Substitutions in a minibinder against a SpoIIAA-like protein

The target, a SpoIIAA-like protein from Marinilabiliaceae: MPEFRLNDFRVMASDRMRFHYNEKRRVMIRRFSGNVSLEEVVDSLNEVIRNGIFIEKVKGLLLDCSNAHLDFSATEYRQIVNYFGENIDFFKKFKLGFVANTPHNIVIAMLIEQADDRYIFRPFTSIEAAMVWCGF

The starting binder, 80 residues long: MRFEEIKEFVLKILEDGYDEYGDNLSPERREKLVELVDEAISIIEEMRKNDTPEKRKKLEKVLLKLLEFFDEEYKEYVRR

Predicted starting complex, target first:
Amino acid sequence: MPEFRLNDFRVMASDRMRFHYNEKRRVMIRRFSGNVSLEEVVDSLNEVIRNGIFIEKVKGLLLDCSNAHLDFSATEYRQIVNYFGENIDFFKKFKLGFVANTPHNIVIAMLIEQADDRYIFRPFTSIEAAMVWCGF
Amino acid sequence: MRFEEIKEFVLKILEDGYDEYGDNLSPERREKLVELVDEAISIIEEMRKNDTPEKRKKLEKVLLKLLEFFDEEYKEYVRR
């Protein structure tokens, strides 16, 4: 299994947030920390769409919540599902990985994954496994 | 659907729930967690045999109960 190293990633920052992009693997990572609201997740996804990040070249987008707590109510996960559905032509083009290592975050990721077959969304407990999946 | 991988995540939820909150879980709460995990696994096994929208809704309901369970435990944990 290839060893993951953040040093291989170029930091890409917009006016609003930072992403880590690896051109060789064509994987983009948005890392979250602390308590993360639904709005913050949606804003990150809107930024992917808005800023003309070269999506045709990107194979995968990883949402790394390994140091974060998703501060979602029980019903708010459906707003993420609806968001992907409303933008399905965009998000069906690449793999959506979600890194979660707490039971709370894992359950949210499972809810999103099982809700709709039109997008490719998969949870992982390590960034290394997510990277392998996204880059192939 | 990748049912064996989904089952592994449900079992991971149980393990992590114990590791994260074990000292603060009463026997009653531990039993509740096991019941929810067992219910989720049972539904996943039914889906493996015949995946239907009704079974997906049943799984969603159990996962939402697990989410509520862990949200309550998280609030207690951080309140300390």

The site centers on a helical stretch of the target that presents P103, I106, V107, M110 and L111, with charged R78, E113, D117 and R122 around it. The binder meets it mainly with helices 1 and 3. All structures and outcomes here are computed, and none has been tested by experiment. Each variant is built from, and compared with, the incumbent, the best design so far.

What does F9R+I13A do? In binder helix 1, F9 rests on target M110 and P123, and I13 on target I106 and V107. The variant underperforms in silico. R9 keeps those neighbors, adding a salt bridge to target E113 and a hydrogen bond to the P123 backbone, but it sits near the positive R122. A13 only grazes the target. Charge repulsion or lost hydrophobic contact could be responsible.

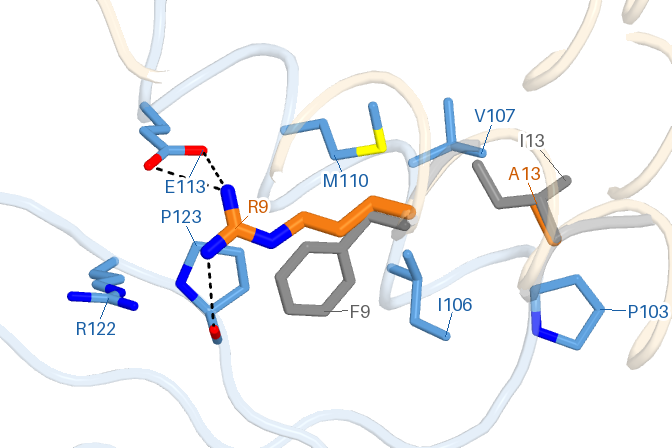
F9R+I13A near target V107, M110, E113 and R122, with old side chains gray, new ones orange and target residues blue. Here and below, any dashes link polar atoms that lie close in one sampled model; the text goes by what most predictions agree on, which may be fewer bonds.

How about Y21R, at a helix 1 tyrosine that just brushes target P103? Predicted binding is far weaker. R21 finds no lasting partner, and binder F9 loses its contact with target M110. The tyrosine may support the binder's own shape or its seating, since its slight target contact hardly explains so large a loss.

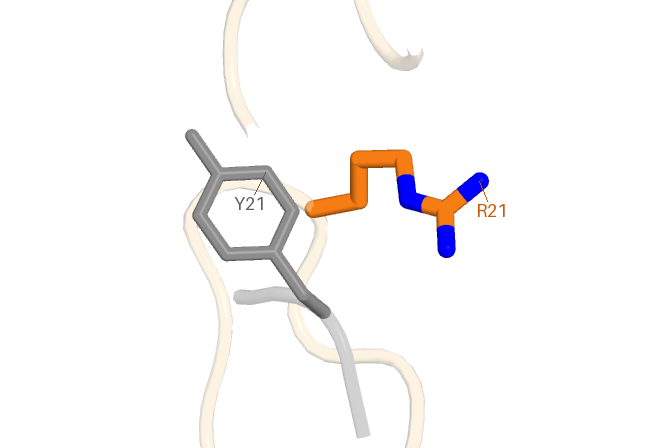
Y21R, with the old binder laid onto the new pose and no target residue near enough to draw.

What follows from E60R+F70Y in helix 3? Binder E60 hydrogen-bonds to target Y77 and forms a salt bridge with R78, while binder F70 lies against target P103, H104 and V107. The result is a large predicted loss. R60 turns to target Q114 and A115, and Y70 keeps P103 and H104 but leaves V107. The broken salt bridge or a poorly accommodated hydroxyl might be the cause, and this pair cannot tell them apart.

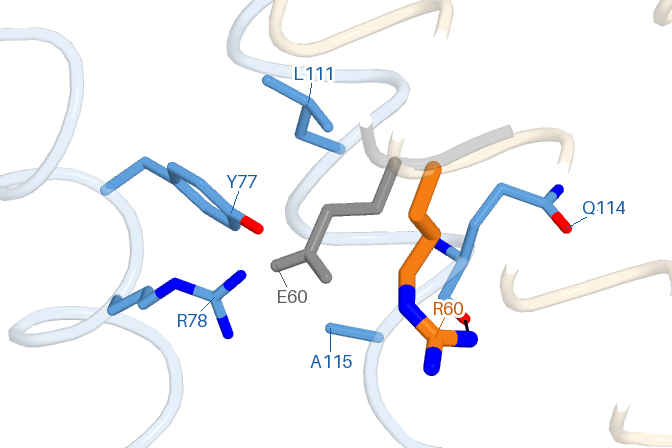
E60R beside target Y77, R78, Q114 and A115.

What happens with I13F, where the isoleucine covers target I106 and V107? It is expected to hurt badly. F13 leaves V107 and spreads over target A100, T102, P103, I106 and T125, while binder R2 loses its salt bridge to target E113 and binder D16 leaves P103. The ring is probably too bulky here and displaces helix 1.

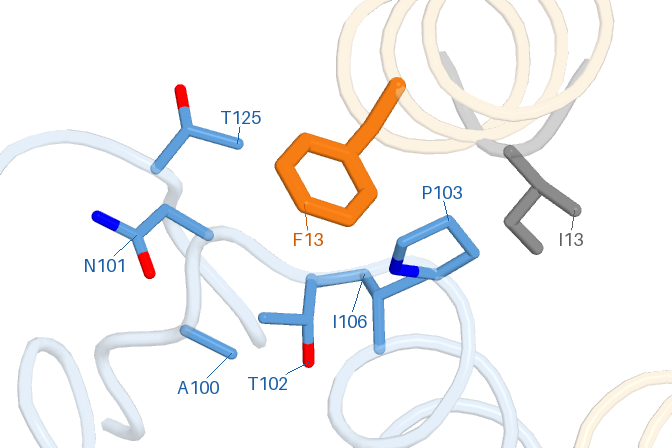
I13F near target A100, T102, P103, I106 and T125, with the old binder laid onto the new pose.

How does F9M+Y21R fare, replacing the ring on target M110 and P123 along with the tyrosine near P103? It underperforms by a wide margin in silico. M9 lands on target N101, T102, P103 and I106, R21 holds nothing, and binder I13 loses I106 and V107, which suggests that helix 1 has slid. Y21R produces a large loss by itself, so methionine cannot be judged here.

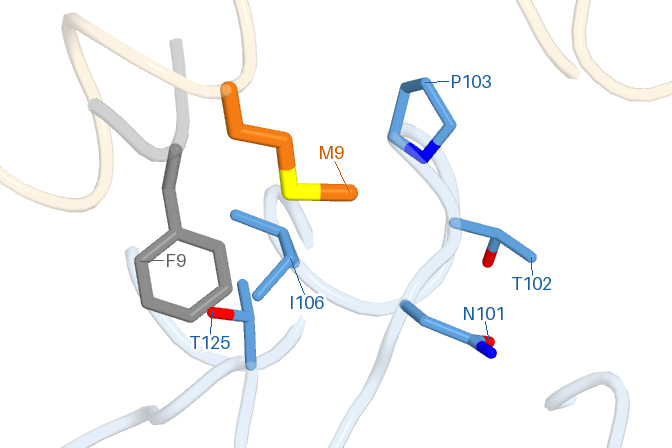
F9M near target N101, T102, P103 and I106, with the old binder laid onto the new pose.

What of F9N, which puts a small amide in place of the ring on target M110 and P123? Predicted binding is stronger, and this variant becomes the incumbent. N9 retains M110 and gives up P123. The contacts do not explain the gain, though a smaller polar residue may fit this edge of the site more easily.

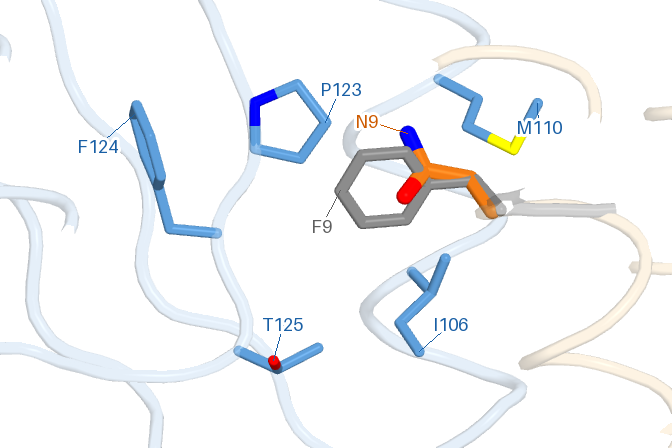
F9N near target I106, M110 and P123.

Does K55R matter, at a helix 3 lysine with no persistent target contact? The prediction is essentially unchanged, and the incumbent stays. R55 also stays clear of the target, so exchanging one positive side chain for another probably alters little.

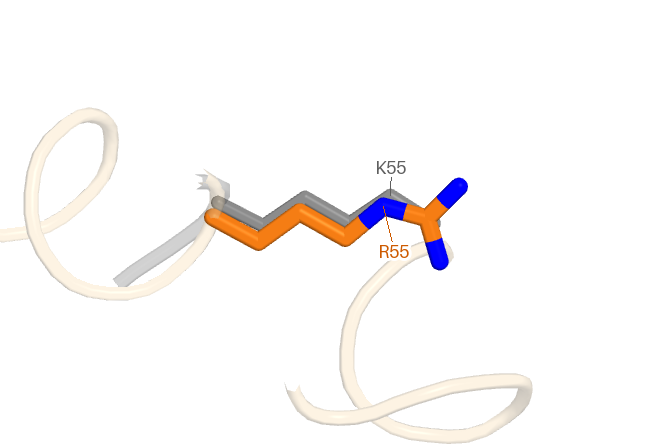
K55R, with no target residue near enough to draw.

What comes of I13V+D16A, given that binder I13 touches target I106 and V107 and binder D16 touches P103? The pair outperforms in silico and joins F9N in the new incumbent. V13 keeps the isoleucine's partners, and A16 meets target T102 as well as P103. Smaller side chains may let helix 1 settle more closely, but neither substitution can claim the credit alone.

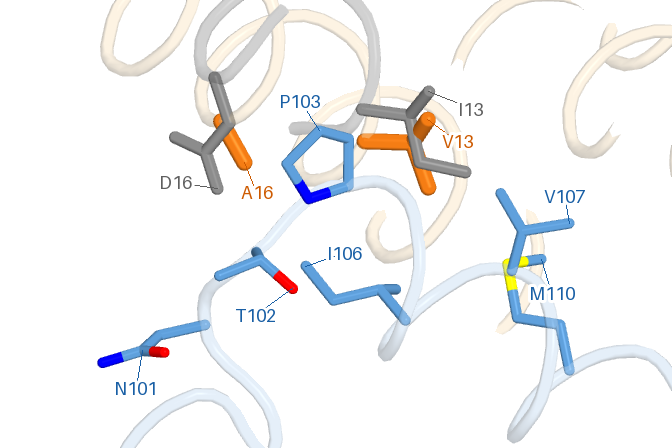
I13V+D16A against target T102, P103, I106 and V107.

What is the effect of A16G, removing the methyl group that meets target T102 and P103? Predicted binding falls sharply. G16 keeps no dependable contact with the target. Glycine also favors helices much less than alanine does, so both the local fit and helix 1 itself may suffer.

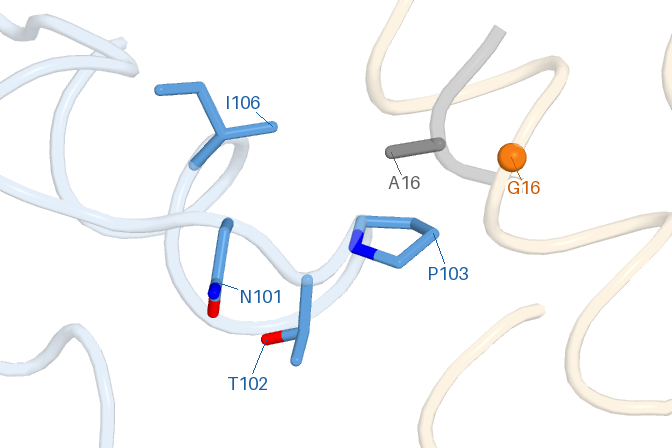
A16G near target T102 and P103.

And A16V+E60P? Binder A16 sits on target T102 and P103, and binder E60 makes its polar contacts with target Y77 and R78. The variant comes out about level in silico and is not kept. V16 retains the alanine's partners, P60 only skims target L111, and binder L59 picks up target Q114. The glutamate's contacts appear dispensable, although proline generally strains a helix and the other changes could mask a cost.

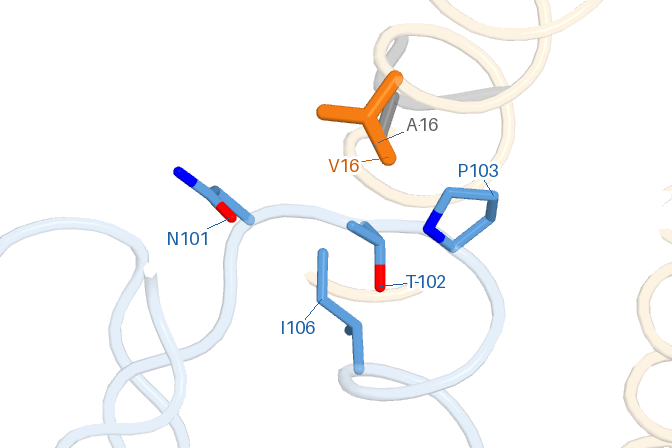
A16V near target T102 and P103.

Does R2L+L66M shift the balance? Binder R2, in the opening loop, forms a salt bridge with target E113 but also lies against the like-charged R122, while L66 in helix 3 touches target V107. There is no clear predicted change, so the incumbent stands. L2 makes only glancing contact with R122, and M66 keeps V107. Losing an attraction and a repulsion together may roughly cancel, and methionine seems an adequate hydrophobic replacement.

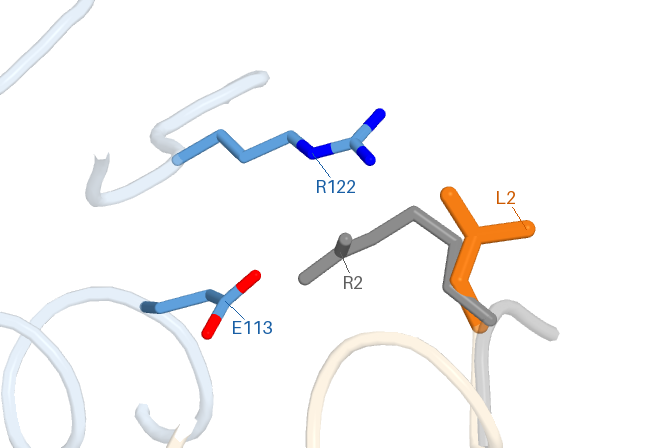
R2L near target E113 and R122.

How does R2W compare, with an indole replacing the arginine beside target E113 and R122? Predicted binding holds steady, and R2 stays. W2 leans on target Q114 instead. Even without the salt bridge the design fares much the same, which suggests that this loop position contributes little overall.

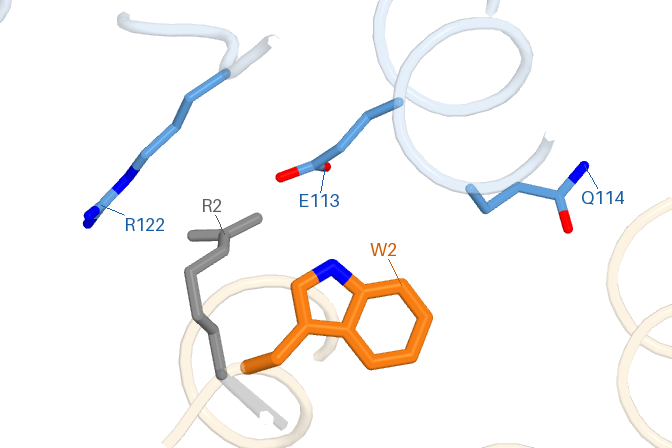
R2W near target E113, Q114 and R122.

What about I6T+V13I in helix 1, where I6 grazes target M110 and V13 meets I106 and V107? The pair is neutral in silico and is set aside. T6 still grazes M110, and I13 adds M110 to the valine's partners. Either branched aliphatic residue seems to fit position 13. This hints that D16A mattered more in the earlier gain, though I6T clouds the comparison.

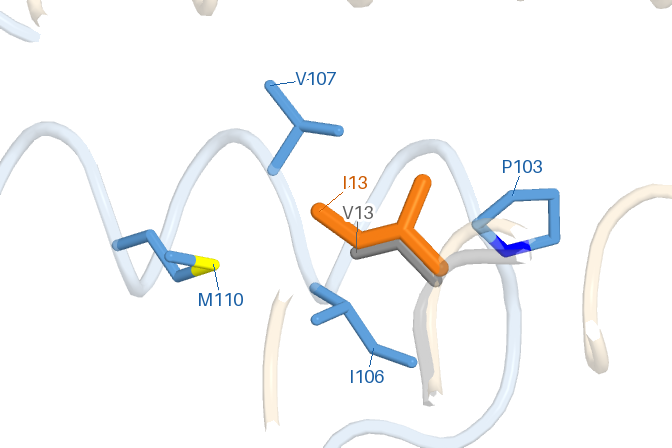
V13I against target I106, V107 and M110.

What does A16E+L64V bring? Binder A16 contacts target T102 and P103, and L64 in helix 3 contacts target Y77 and L111. Predicted binding is about the same, leaving the incumbent in place. E16 touches target N101 and P103, and V64 keeps the leucine's partners. Position 16 evidently tolerates an acid, so the earlier gain is unlikely to be simply a matter of removing charge.

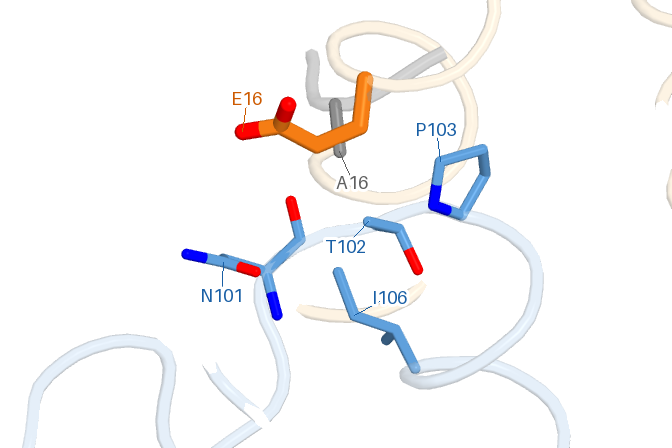
A16E near target N101, T102 and P103.

How does the design respond to L63Y+Y74L in helix 3? Binder L63 lies on target M110 and L111, and binder Y74 on target H69. A large predicted loss follows. The complex cannot be modelled reliably, so no new contacts can be assigned. A hydroxyl forced against a hydrophobic surface is one possible cause, and losing the ring beside H69 is another.

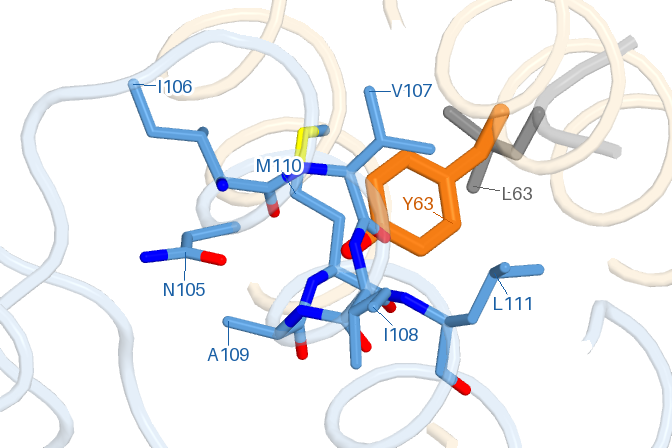
L63Y near target V107, M110 and L111, with the variant laid onto the earlier design's pose.

Does R2Y, another replacement for the arginine by target E113 and R122, make a difference? The prediction hardly moves, and the variant is not adopted. Y2 has no stable partner, while binder E5 lies against target R122. As with leucine and tryptophan, the interface seems not to depend on position 2.

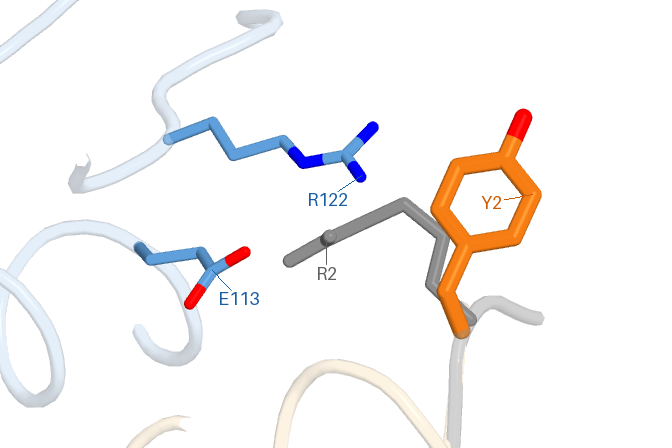
R2Y near target E113 and R122.

What does L63F do to the leucine's contact with target M110 and L111? It is expected neither to help nor to hurt, so L63 remains. F63 meets the same residues, indicating room for a ring. That points to the tyrosine hydroxyl or to Y74L, more than to bulk, as the source of the loss with L63Y+Y74L.

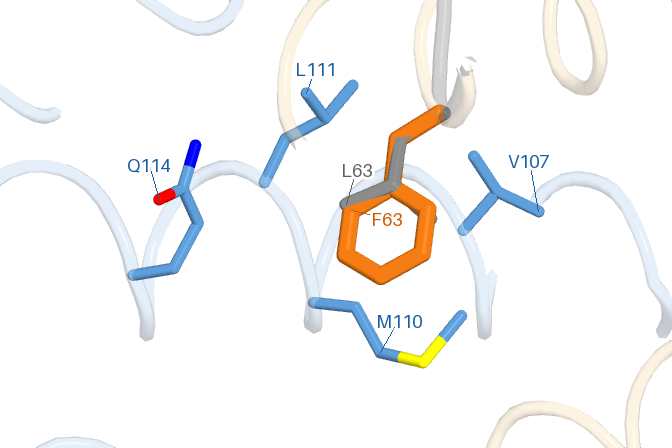
L63F against target M110, L111 and Q114.

What results from I6L+E60R, with binder I6 skimming target M110 and binder E60 engaging Y77 and R78? The variant matches the incumbent in silico without displacing it. L6 reaches target Q114. R60 sits near the like-charged R78 but contacts target Q114 and A115, hydrogen-bonding to the Q114 backbone, which may offset the lost salt bridge. This makes F70Y the likelier source of the loss with E60R+F70Y, although the backgrounds differ and F70Y is never tried alone.

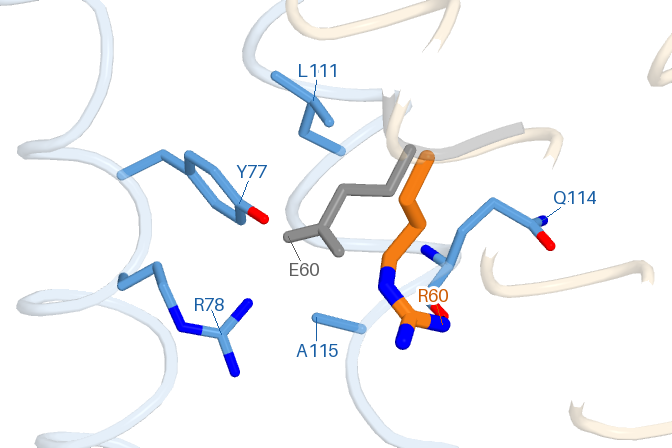
E60R beside target Y77, R78, Q114 and A115.

The best design overall carries F9N+I13V+D16A. It outperforms the start in silico, and its interface is predicted with confidence.

Its sequence: MRFEEIKENVLKVLEAGYDEYGDNLSPERREKLVELVDEAISIIEEMRKNDTPEKRKKLEKVLLKLLEFFDEEYKEYVRR

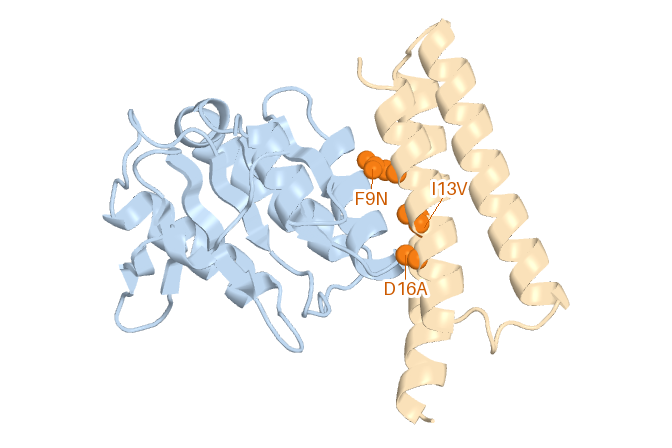
The whole final complex, with the target pale blue, the binder pale orange and the side chains that differ from the start as orange spheres.

For this target, the predictions favor a hydrophobic binder face over the stretch from P103 to L111. On helix 1, they favor valine or isoleucine at position 13 against target I106 and V107, and asparagine over phenylalanine at 9 beside M110. Position 16 needs a side chain to meet target P103, with alanine in the best design and valine or glutamate tolerated. On helix 3, leucine or phenylalanine suits 63, and the paired variants allow leucine or valine at 64 and leucine or methionine at 66. Binder V10 and L67 also contribute hydrophobic contact but are never varied. Binder positions 2, 55 and 60 look permissive, despite the salt bridges at 2 and 60.

The predictions argue most clearly against phenylalanine at 13, glycine at 16 and arginine in place of Y21. F9R+I13A, E60R+F70Y and L63Y+Y74L are disfavored as pairs, so keeping binder F70 and Y74 is the cautious choice. Here, modelled binding seems to depend more on side chains that fit without displacing the helices than on added contacts or salt bridges.